# Shaping a nanobody against a YdhG-like protein

The target is a YdhG-like domain-containing protein, possibly a single domain of a longer chain.

Target sequence: MATEPGDADVEAYVAAVEHPVRRRDAQRLLDLMGRISDERPRMWGSSIVGFGQYHYRYPSGREGDGPTASFSPRKAAITVYLPDGVGPHADELARLGAHTTGKGCLYLKDLDAVDLRVLEGIVRSSYETVTDGVFGSRAEG

Its binding site combines tyrosine-rich strands with loops carrying hydrophobic and positively charged side chains. The binder is a 115-residue nanobody.

Starting sequence: QVQLVESGGGLVQAGGSLRLSCAASGFTSSVDDAYWYRQAPGKEREWVAAIFDDGGDTEYADSVKGRFTISRDNAKNTVYLQMNSLKPEDTAVYYCYVVNGLFYWGQGTQVTVSA

Predicted structure:
Amino acid sequence: MATEPGDADVEAYVAAVEHPVRRRDAQRLLDLMGRISDERPRMWGSSIVGFGQYHYRYPSGREGDGPTASFSPRKAAITVYLPDGVGPHADELARLGAHTTGKGCLYLKDLDAVDLRVLEGIVRSSYETVTDGVFGSRAEG
Amino acid sequence: QVQLVESGGGLVQAGGSLRLSCAASGFTSSVDDAYWYRQAPGKEREWVAAIFDDGGDTEYADSVKGRFTISRDNAKNTVYLQMNSLKPEDTAVYYCYVVNGLFYWGQGTQVTVSA
């Protein structure tokens, strides 16, 4: 379903990424997030590779889903999504290496330029926070 | 409470234009990435367009490339989809989908393109 993870072959998608650094790094994130989540990766839309799933409900009664951990290989950088936001990870981000951020997005141009143990810690912490506390509470308040 | 509300849908003749809006409220900051999806009757919901926080880069599905433009106004925390040269095949409910830490879906707005 377009509102849910699709059945598209994630391995084929990653293998087709044109930019060689993005392709290499997408494979690394597949492995990293697979270890963290113990979930099969699934496509969310055309370019988001996601692991796990959380649910929320707006006051209107609408419900929706998102991947608990996910990334998207872009031309300029690979995006790692942090559903708990970047703020909780400020100390680790200071030790990560080369990156930029949005509010809940971490942008990485080259995983060889970052400490992968630090990155794994950030993603694991985010995954656990979203799994343990965010599900349902965002939907209901 | 977080809320996304799409507006701007309606009935339009083929070749016409519509501008969809997705107003994000209850967020303490502007959204990171934003997407438009659509769902035609009897079909799966499909991705249409994306705008990313990493410099405002955009992407489009092949079926809408050149006709649709996604944009955002961070001061209003609003995402737009300008739809030009509309075709009957564009008939669908259009959904906003945004990232602000979590991923959030809007309620949808109906677009109907008559021949």
């Amino acid at each position: 379903m377009a509102t849910e993870p699709g059945d598209a072959d994630v391995e084929a998608y990653v293998a087709a990424v044109e930019h060689p650094v993005r392709r290499r790094d997408a494979q690394r994130l597949l492995d990293l997030m697979g270890r963290i989540s113990d979930e099969r990766p699934r496509m969310w839309g055309s370019s988001i590779v996601g692991f796990g799933q959380y649910h929320y409900r707006y006051p209107s009664g609408r419900e929706g889903d998102g991947p608990t951990a996910s990334f998207s290989p872009r031309k300029a950088a690979i995006t790692v999504y942090l559903p708990d936001g970047v703020g909780p990870h400020a100390d680790e981000l200071a030790r990560l290496g080369a990156h930029t951020t949005g509010k809940g997005c971490l942008y990485l141009k080259d995983l060889d330029a970052v400490d992968l143990r630090v990155l794994e810690g950030i993603v694991r912490s985010s995954y656990e926070t979203v799994t343990d506390g965010v599900f349902g509470s965002r939907a209901e308040g | 409470q977080v809320q996304l509300v799409e507006s701007g849908g309606g009935l339009v003749q083929a070749g016409g234009s519509l501008r969809l809006s997705c107003a994000a409220s209850g967020f303490t900051s502007s959204v990171d990435d934003a997407y438009w999806y659509r769902q035609a009757p009897g079909k799966e919901r499909e991705w249409v367009a994306a705008i990313f926080d990493d410099g405002g880069d955009t992407e489009y599905a092949d079926s809408v490339k050149g006709r649709f433009t996604i944009s955002r106004d961070n001061a209003k925390n609003t995402v737009y989809l300008q739809m030009n040269s509309l075709k009957p095949e564009d008939t669908a409910v259009y959904y906003c989908y945004v990232v602000n830490g979590l991923f959030y879906w809007g309620q949808g707005t109906q677009v109907t393109v008559s021949a």

Numbering is sequential along each chain and follows no antibody scheme. Initially, the binder's CDR1 loop meets target Tyr81 and Lys103, CDR2 meets target Arg74, and CDR3 lies against target Tyr54, Tyr56 and Pro83. Every structure and effect described here is computed, not measured.

Each candidate adds changes to the running best, initially the starting design. Changes are always in the binder, and target residues are marked as such.

## Candidate 1

The combined D33F, V99W and F103I substitutions reduce predicted affinity. No reliable pose emerges, so the new contacts are unknown. All three original residues touch target Tyr81, and Phe103 also packs against target Ile48 and Pro67, so the changes may disturb one shared patch.

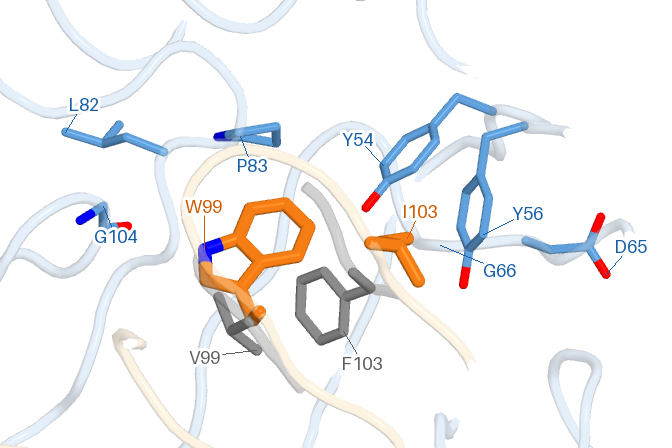
F103I and V99W, overlaid on the earlier pose near target Tyr54, Tyr56 and Pro83, with old side chains gray, new ones orange and target residues blue. Dashes in these pictures mark polar contacts in a single prediction; the description keeps to bonds found in a majority of the models.

## Candidate 2

Scoring of G55D, Y97F and N100D places the predicted complex far above the running best. Asp55 forms a salt bridge to target Arg74, as does neighboring Asp54. Asn100 only grazed target Lys103, whereas Asp100 pairs with both it and target Arg138. Phe97 gains packing against target Ile48. Matching acids to basic residues plausibly helps, though no change is tested alone. All three carry forward.

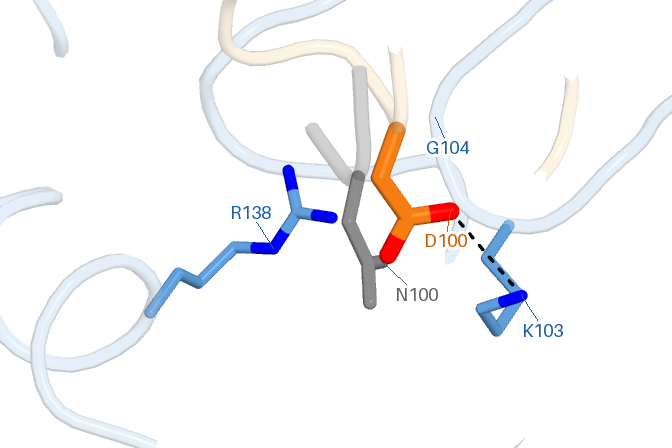
N100D beside target Lys103, Gly104 and Arg138.

## Candidate 3

F52A with D55F is expected to weaken the complex greatly. Ala52 hardly reaches target Arg74, against which Phe52 packed, and Phe55 cannot form a salt bridge. Asp54 loses its bridge too, and a new one from Asp33 apparently does not compensate.

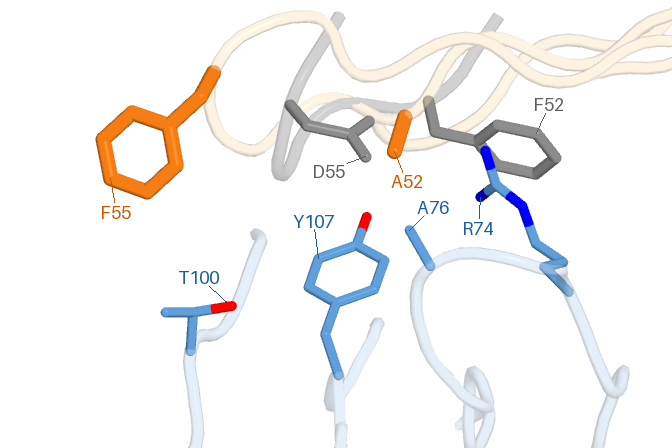
D55F and F52A near target Arg74 and Thr100.

## Candidate 4

L102I with F103S likely disfavors complex formation strongly, and the model finds no dependable pose. Leu102 lay against target Tyr54, Pro83, Phe135 and Ala139, next to the hydrophobic contacts of Phe103. Small, polar serine is probably a poor substitute for that ring, although isoleucine's different branching could also matter.

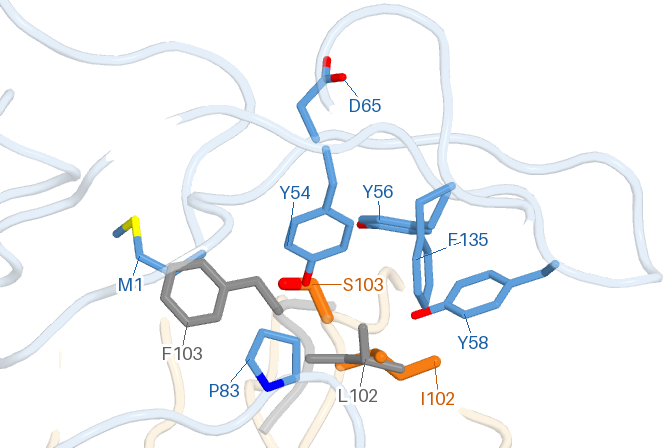
F103S and L102I near target Tyr54, Tyr56 and Phe135.

## Candidate 5

The D32F, E59R and G101P variant is predicted to be a much weaker binder than the running best. Asp32 formed a salt bridge with target Lys103 and hydrogen bonds to that loop's backbone; Phe32 makes no lasting contact. Position 59 moves from target Lys75 to target Ser46. Pro101 presses against target Lys103 and Gly104, where glycine made only light contact, and the pose shifts.

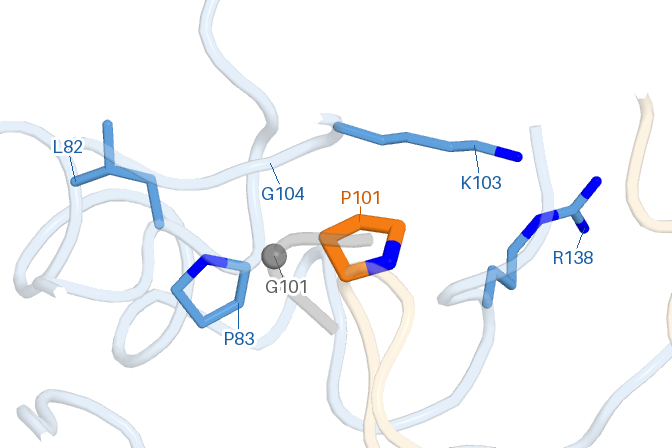
G101P beside target Pro83, Lys103 and Gly104.

## Candidate 6

The Y35L, D53G and F97G substitutions lower predicted affinity. Leu35 lacks the hydroxyl that bonded to target Tyr81, and Gly97 gives up packing on target Ile48. Asp53 had little contact to lose, but two new glycines may loosen the binder's loops.

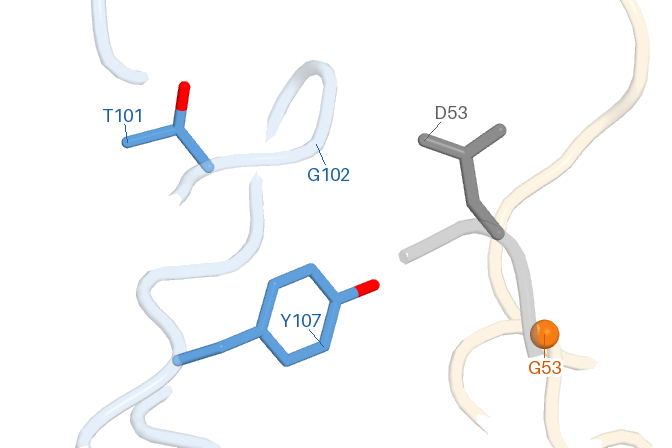
D53G near target Thr101, Gly102 and Tyr107.

## Candidate 7

Scoring of D53K and F103V puts predicted binding far below the running best. Position 53 stays peripheral, though lysine brings positive charge toward an already basic surface. Val103 keeps a backbone hydrogen bond to target Tyr56 but loses the ring's packing on target Ile48, Pro67 and Tyr81, suggesting that it is too small.

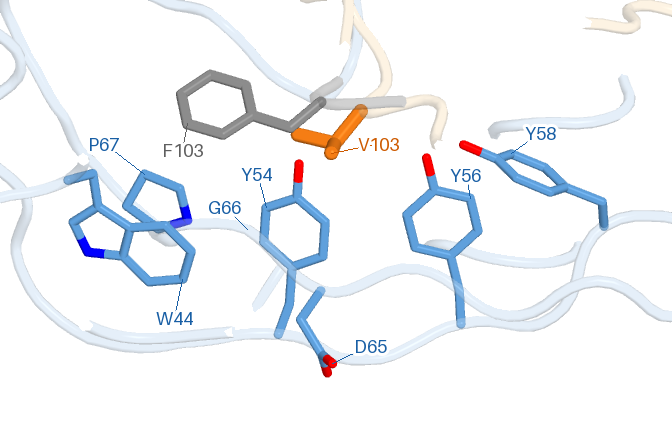
F103V near target Tyr54, Tyr56 and Pro67.

## Candidate 8

G26D with D32S is expected to weaken the complex. Position 26 makes little contact in either form. Ser32, shorter and uncharged, only brushes target Lys103 and loses the salt bridge and backbone bonds of Asp32, the more visible explanation.

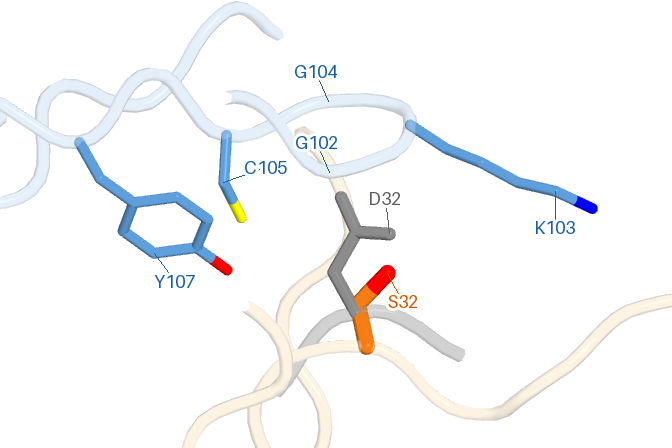
D32S beside target Lys103, Gly104 and Cys105.

## Candidate 9

F97Y with L102G likely disfavors complex formation. Tyr97 trades packing on target Ile48 for a hydrogen bond to the backbone of target Asp65. Gly102 has no side chain to cover target Tyr54, Pro83 and Phe135, probably leaving that hydrophobic patch underfilled.

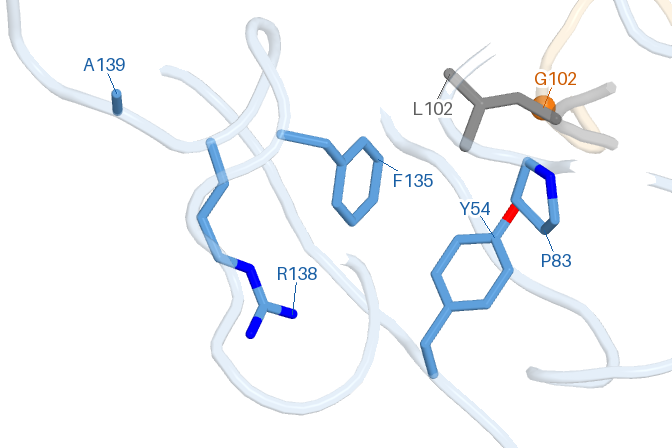
L102G facing target Tyr54, Pro83 and Phe135.

## Candidate 10

The D55G, D100N and L102K variant is modelled as a weaker binder than the running best. The two reversions remove salt bridges to target Arg74, Lys103 and Arg138. Lys102 bonds to the backbone of target Glu140 but abandons leucine's packing. Lost charge pairing and lost hydrophobic contact could both contribute.

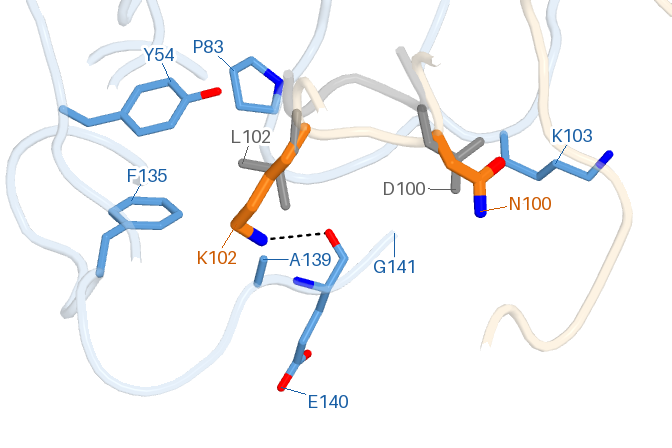
L102K and D100N near target Lys103, Phe135 and Glu140.

## Candidate 11

The V31D and V99E substitutions sharply reduce predicted affinity and leave the pose uncertain. Val31 only skimmed target Lys103, while Val99 packed against target Tyr81. Burying a charge beside that ring may be costly, even on a target with basic residues nearby.

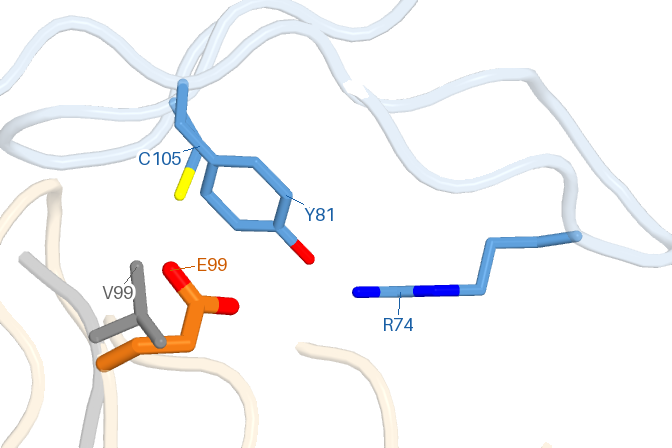
V99E near target Arg74, Tyr81 and Cys105.

## Candidate 12

Scoring of F97L and L102F places the predicted complex well above the running best, by a large margin. Phe102 retains leucine's partners and adds target Tyr56 and Arg138, as a broader ring might on an aromatic patch. Leu97 loses contact with target Ile48. The pose also shifts, and framework Arg45 gains a salt bridge to target Asp65, so the ring cannot take sole credit. Both changes carry forward.

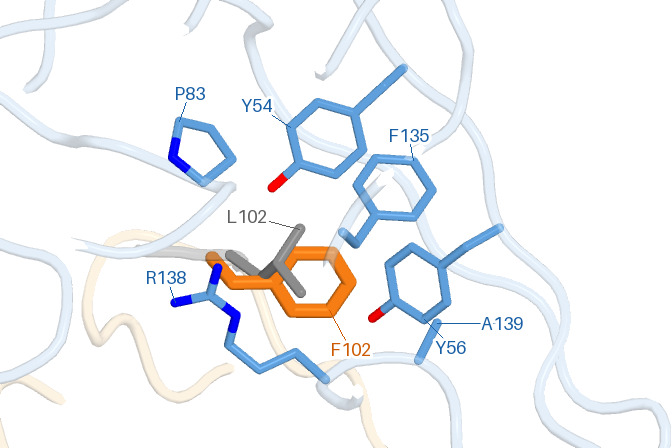
L102F among target Tyr54, Tyr56, Phe135 and Arg138.

## Candidate 13

F52D, D100M and F102V together are expected to weaken the complex severely. Asp52 replaces packing on target Arg74 with a salt bridge, but Asp54 loses its own. Met100 still touches target Lys103 but drops the hydrogen bond to the backbone of target Gly104. Val102 keeps only target Pro83 from the ring's broad footprint.

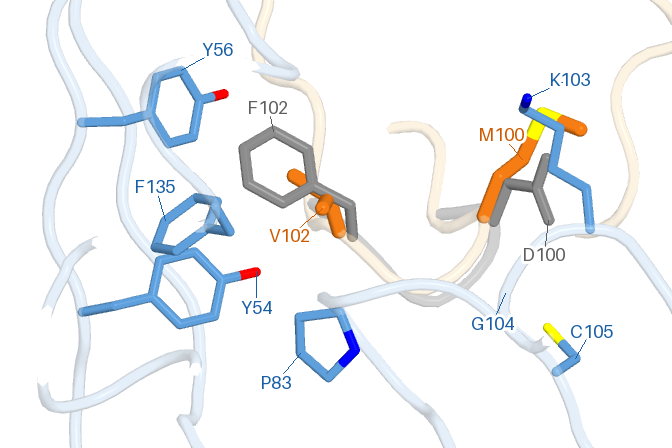
F102V and D100M near target Pro83, Lys103 and Gly104.

## Candidate 14

E59Y with G101M likely works strongly against complex formation. Glu59 hydrogen-bonded to target Ser46, and Gly101 sat near target Tyr81, Pro83 and Gly104. Methionine may not fit there, but without a trustworthy pose the contacts cannot settle the cause.

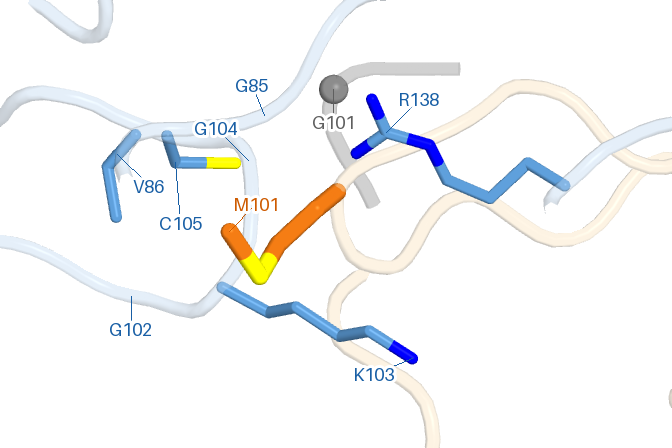
G101M, overlaid on the earlier pose near target Gly85, Lys103 and Gly104.

## Candidate 15

The F52Y, G101V and F103L variant is predicted to bind far more weakly than the running best. Tyr52 packs on target Arg74 as phenylalanine did. Val101 reaches target Gly85, while Leu103 keeps target Pro67 and gains target Tyr81 but loses target Trp44 and Ile48. The pose shifts and Arg45 loses its salt bridge, suggesting that the reshaped CDR3 seats less well.

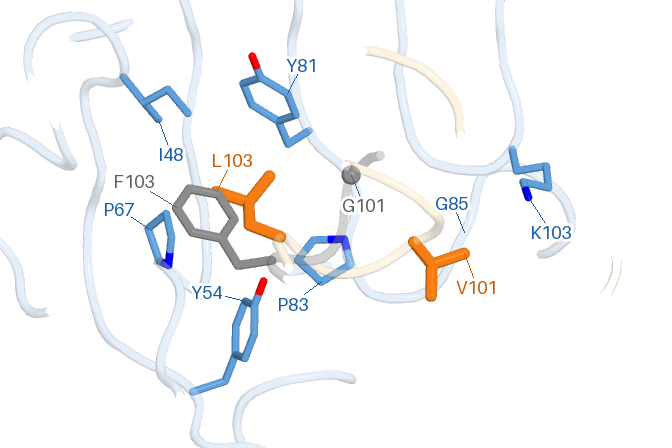
F103L and G101V near target Ile48, Pro67 and Gly85.

## Candidate 16

The S30D, D33S and D57S substitutions enhance predicted affinity. Asp30 packs against target Gly102 and Lys103, where serine had no stable contact. Ser33 gives up a salt bridge to target Arg74, and Ser57 exchanges one with target Lys75 for a hydrogen bond to target Arg74. Asp32 gains contact with target Tyr81. Placement of acids may matter more than their number. All three changes carry forward.

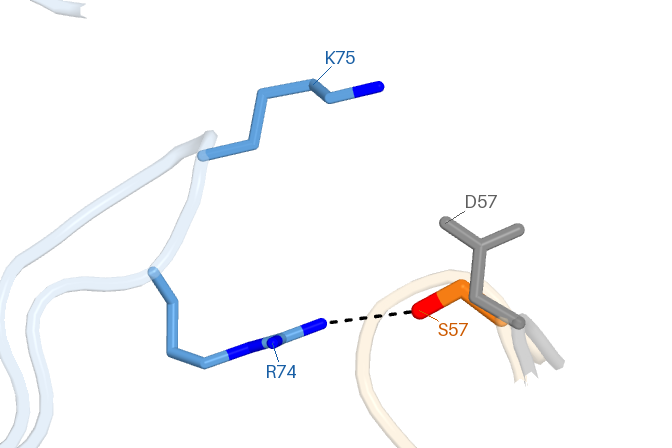
D57S beside target Arg74 and Lys75.

## Candidate 17

Scoring of D30G, F52L and F102L puts predicted binding below the running best. Gly30 loses contact with target Gly102 and Lys103. Leu52 still packs on target Arg74, but Asp55 and Ser57 lose their bonds to it. Leu102 no longer covers target Pro83, Arg138 or Ala139, consistent with a preference for the larger ring.

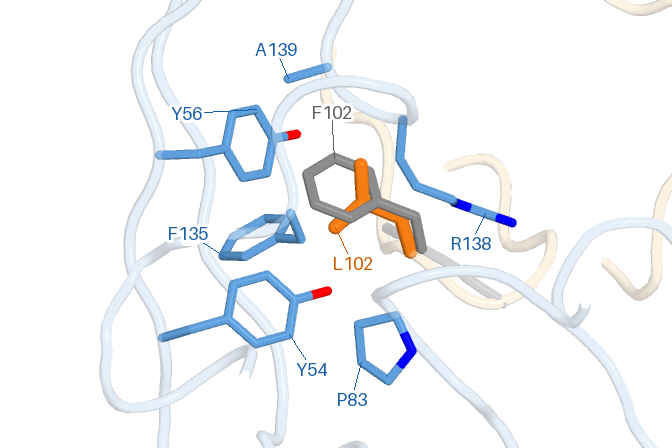
F102L near target Tyr54, Pro83 and Phe135.

## The resulting design

Candidate 16 is the overall best, with a confidently modelled interface and much stronger predicted binding than the start. It carries S30D, D33S, G55D, D57S, Y97L, N100D and L102F.

Final sequence: QVQLVESGGGLVQAGGSLRLSCAASGFTSDVDSAYWYRQAPGKEREWVAAIFDDDGSTEYADSVKGRFTISRDNAKNTVYLQMNSLKPEDTAVYYCLVVDGFFYWGQGTQVTVSA

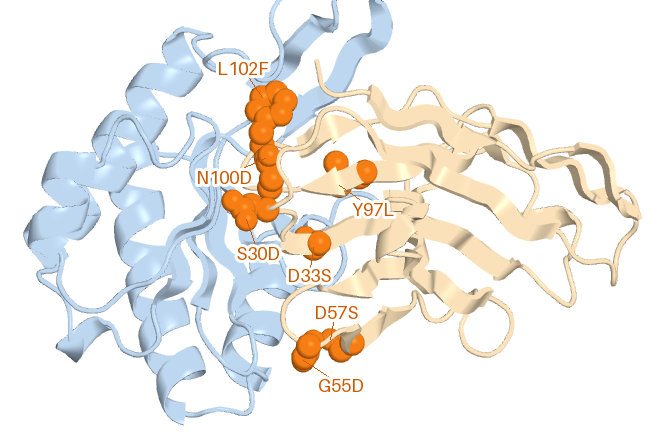
The final complex, with the target pale blue, the binder pale orange and side chains that differ from the start as orange spheres.

## What this target wants

These preferences are inferred, because every candidate combines changes. The predictions favor an aromatic CDR3 core: Phe102 against target Tyr54, Tyr56, Pro83 and Phe135, and Phe103 against target Trp44, Ile48 and Pro67. Beside them, they favor Gly101 and a compact, nonpolar Val99 on target Tyr81.

Around that core, they favor well-placed acids: Asp54 and Asp55 at target Arg74, supported by Phe52 and Ser57; Asp100 at target Arg138; Asp30 by target Lys103; and Asp32 bonding to target Tyr81 and Tyr107. Framework Arg45 and Trp105 extend the interface to target Asp65.

The predictions argue against shrinking either core ring, adding a side chain at 101, putting bulk or charge at 99, or removing the acids at 32, 55 and 100.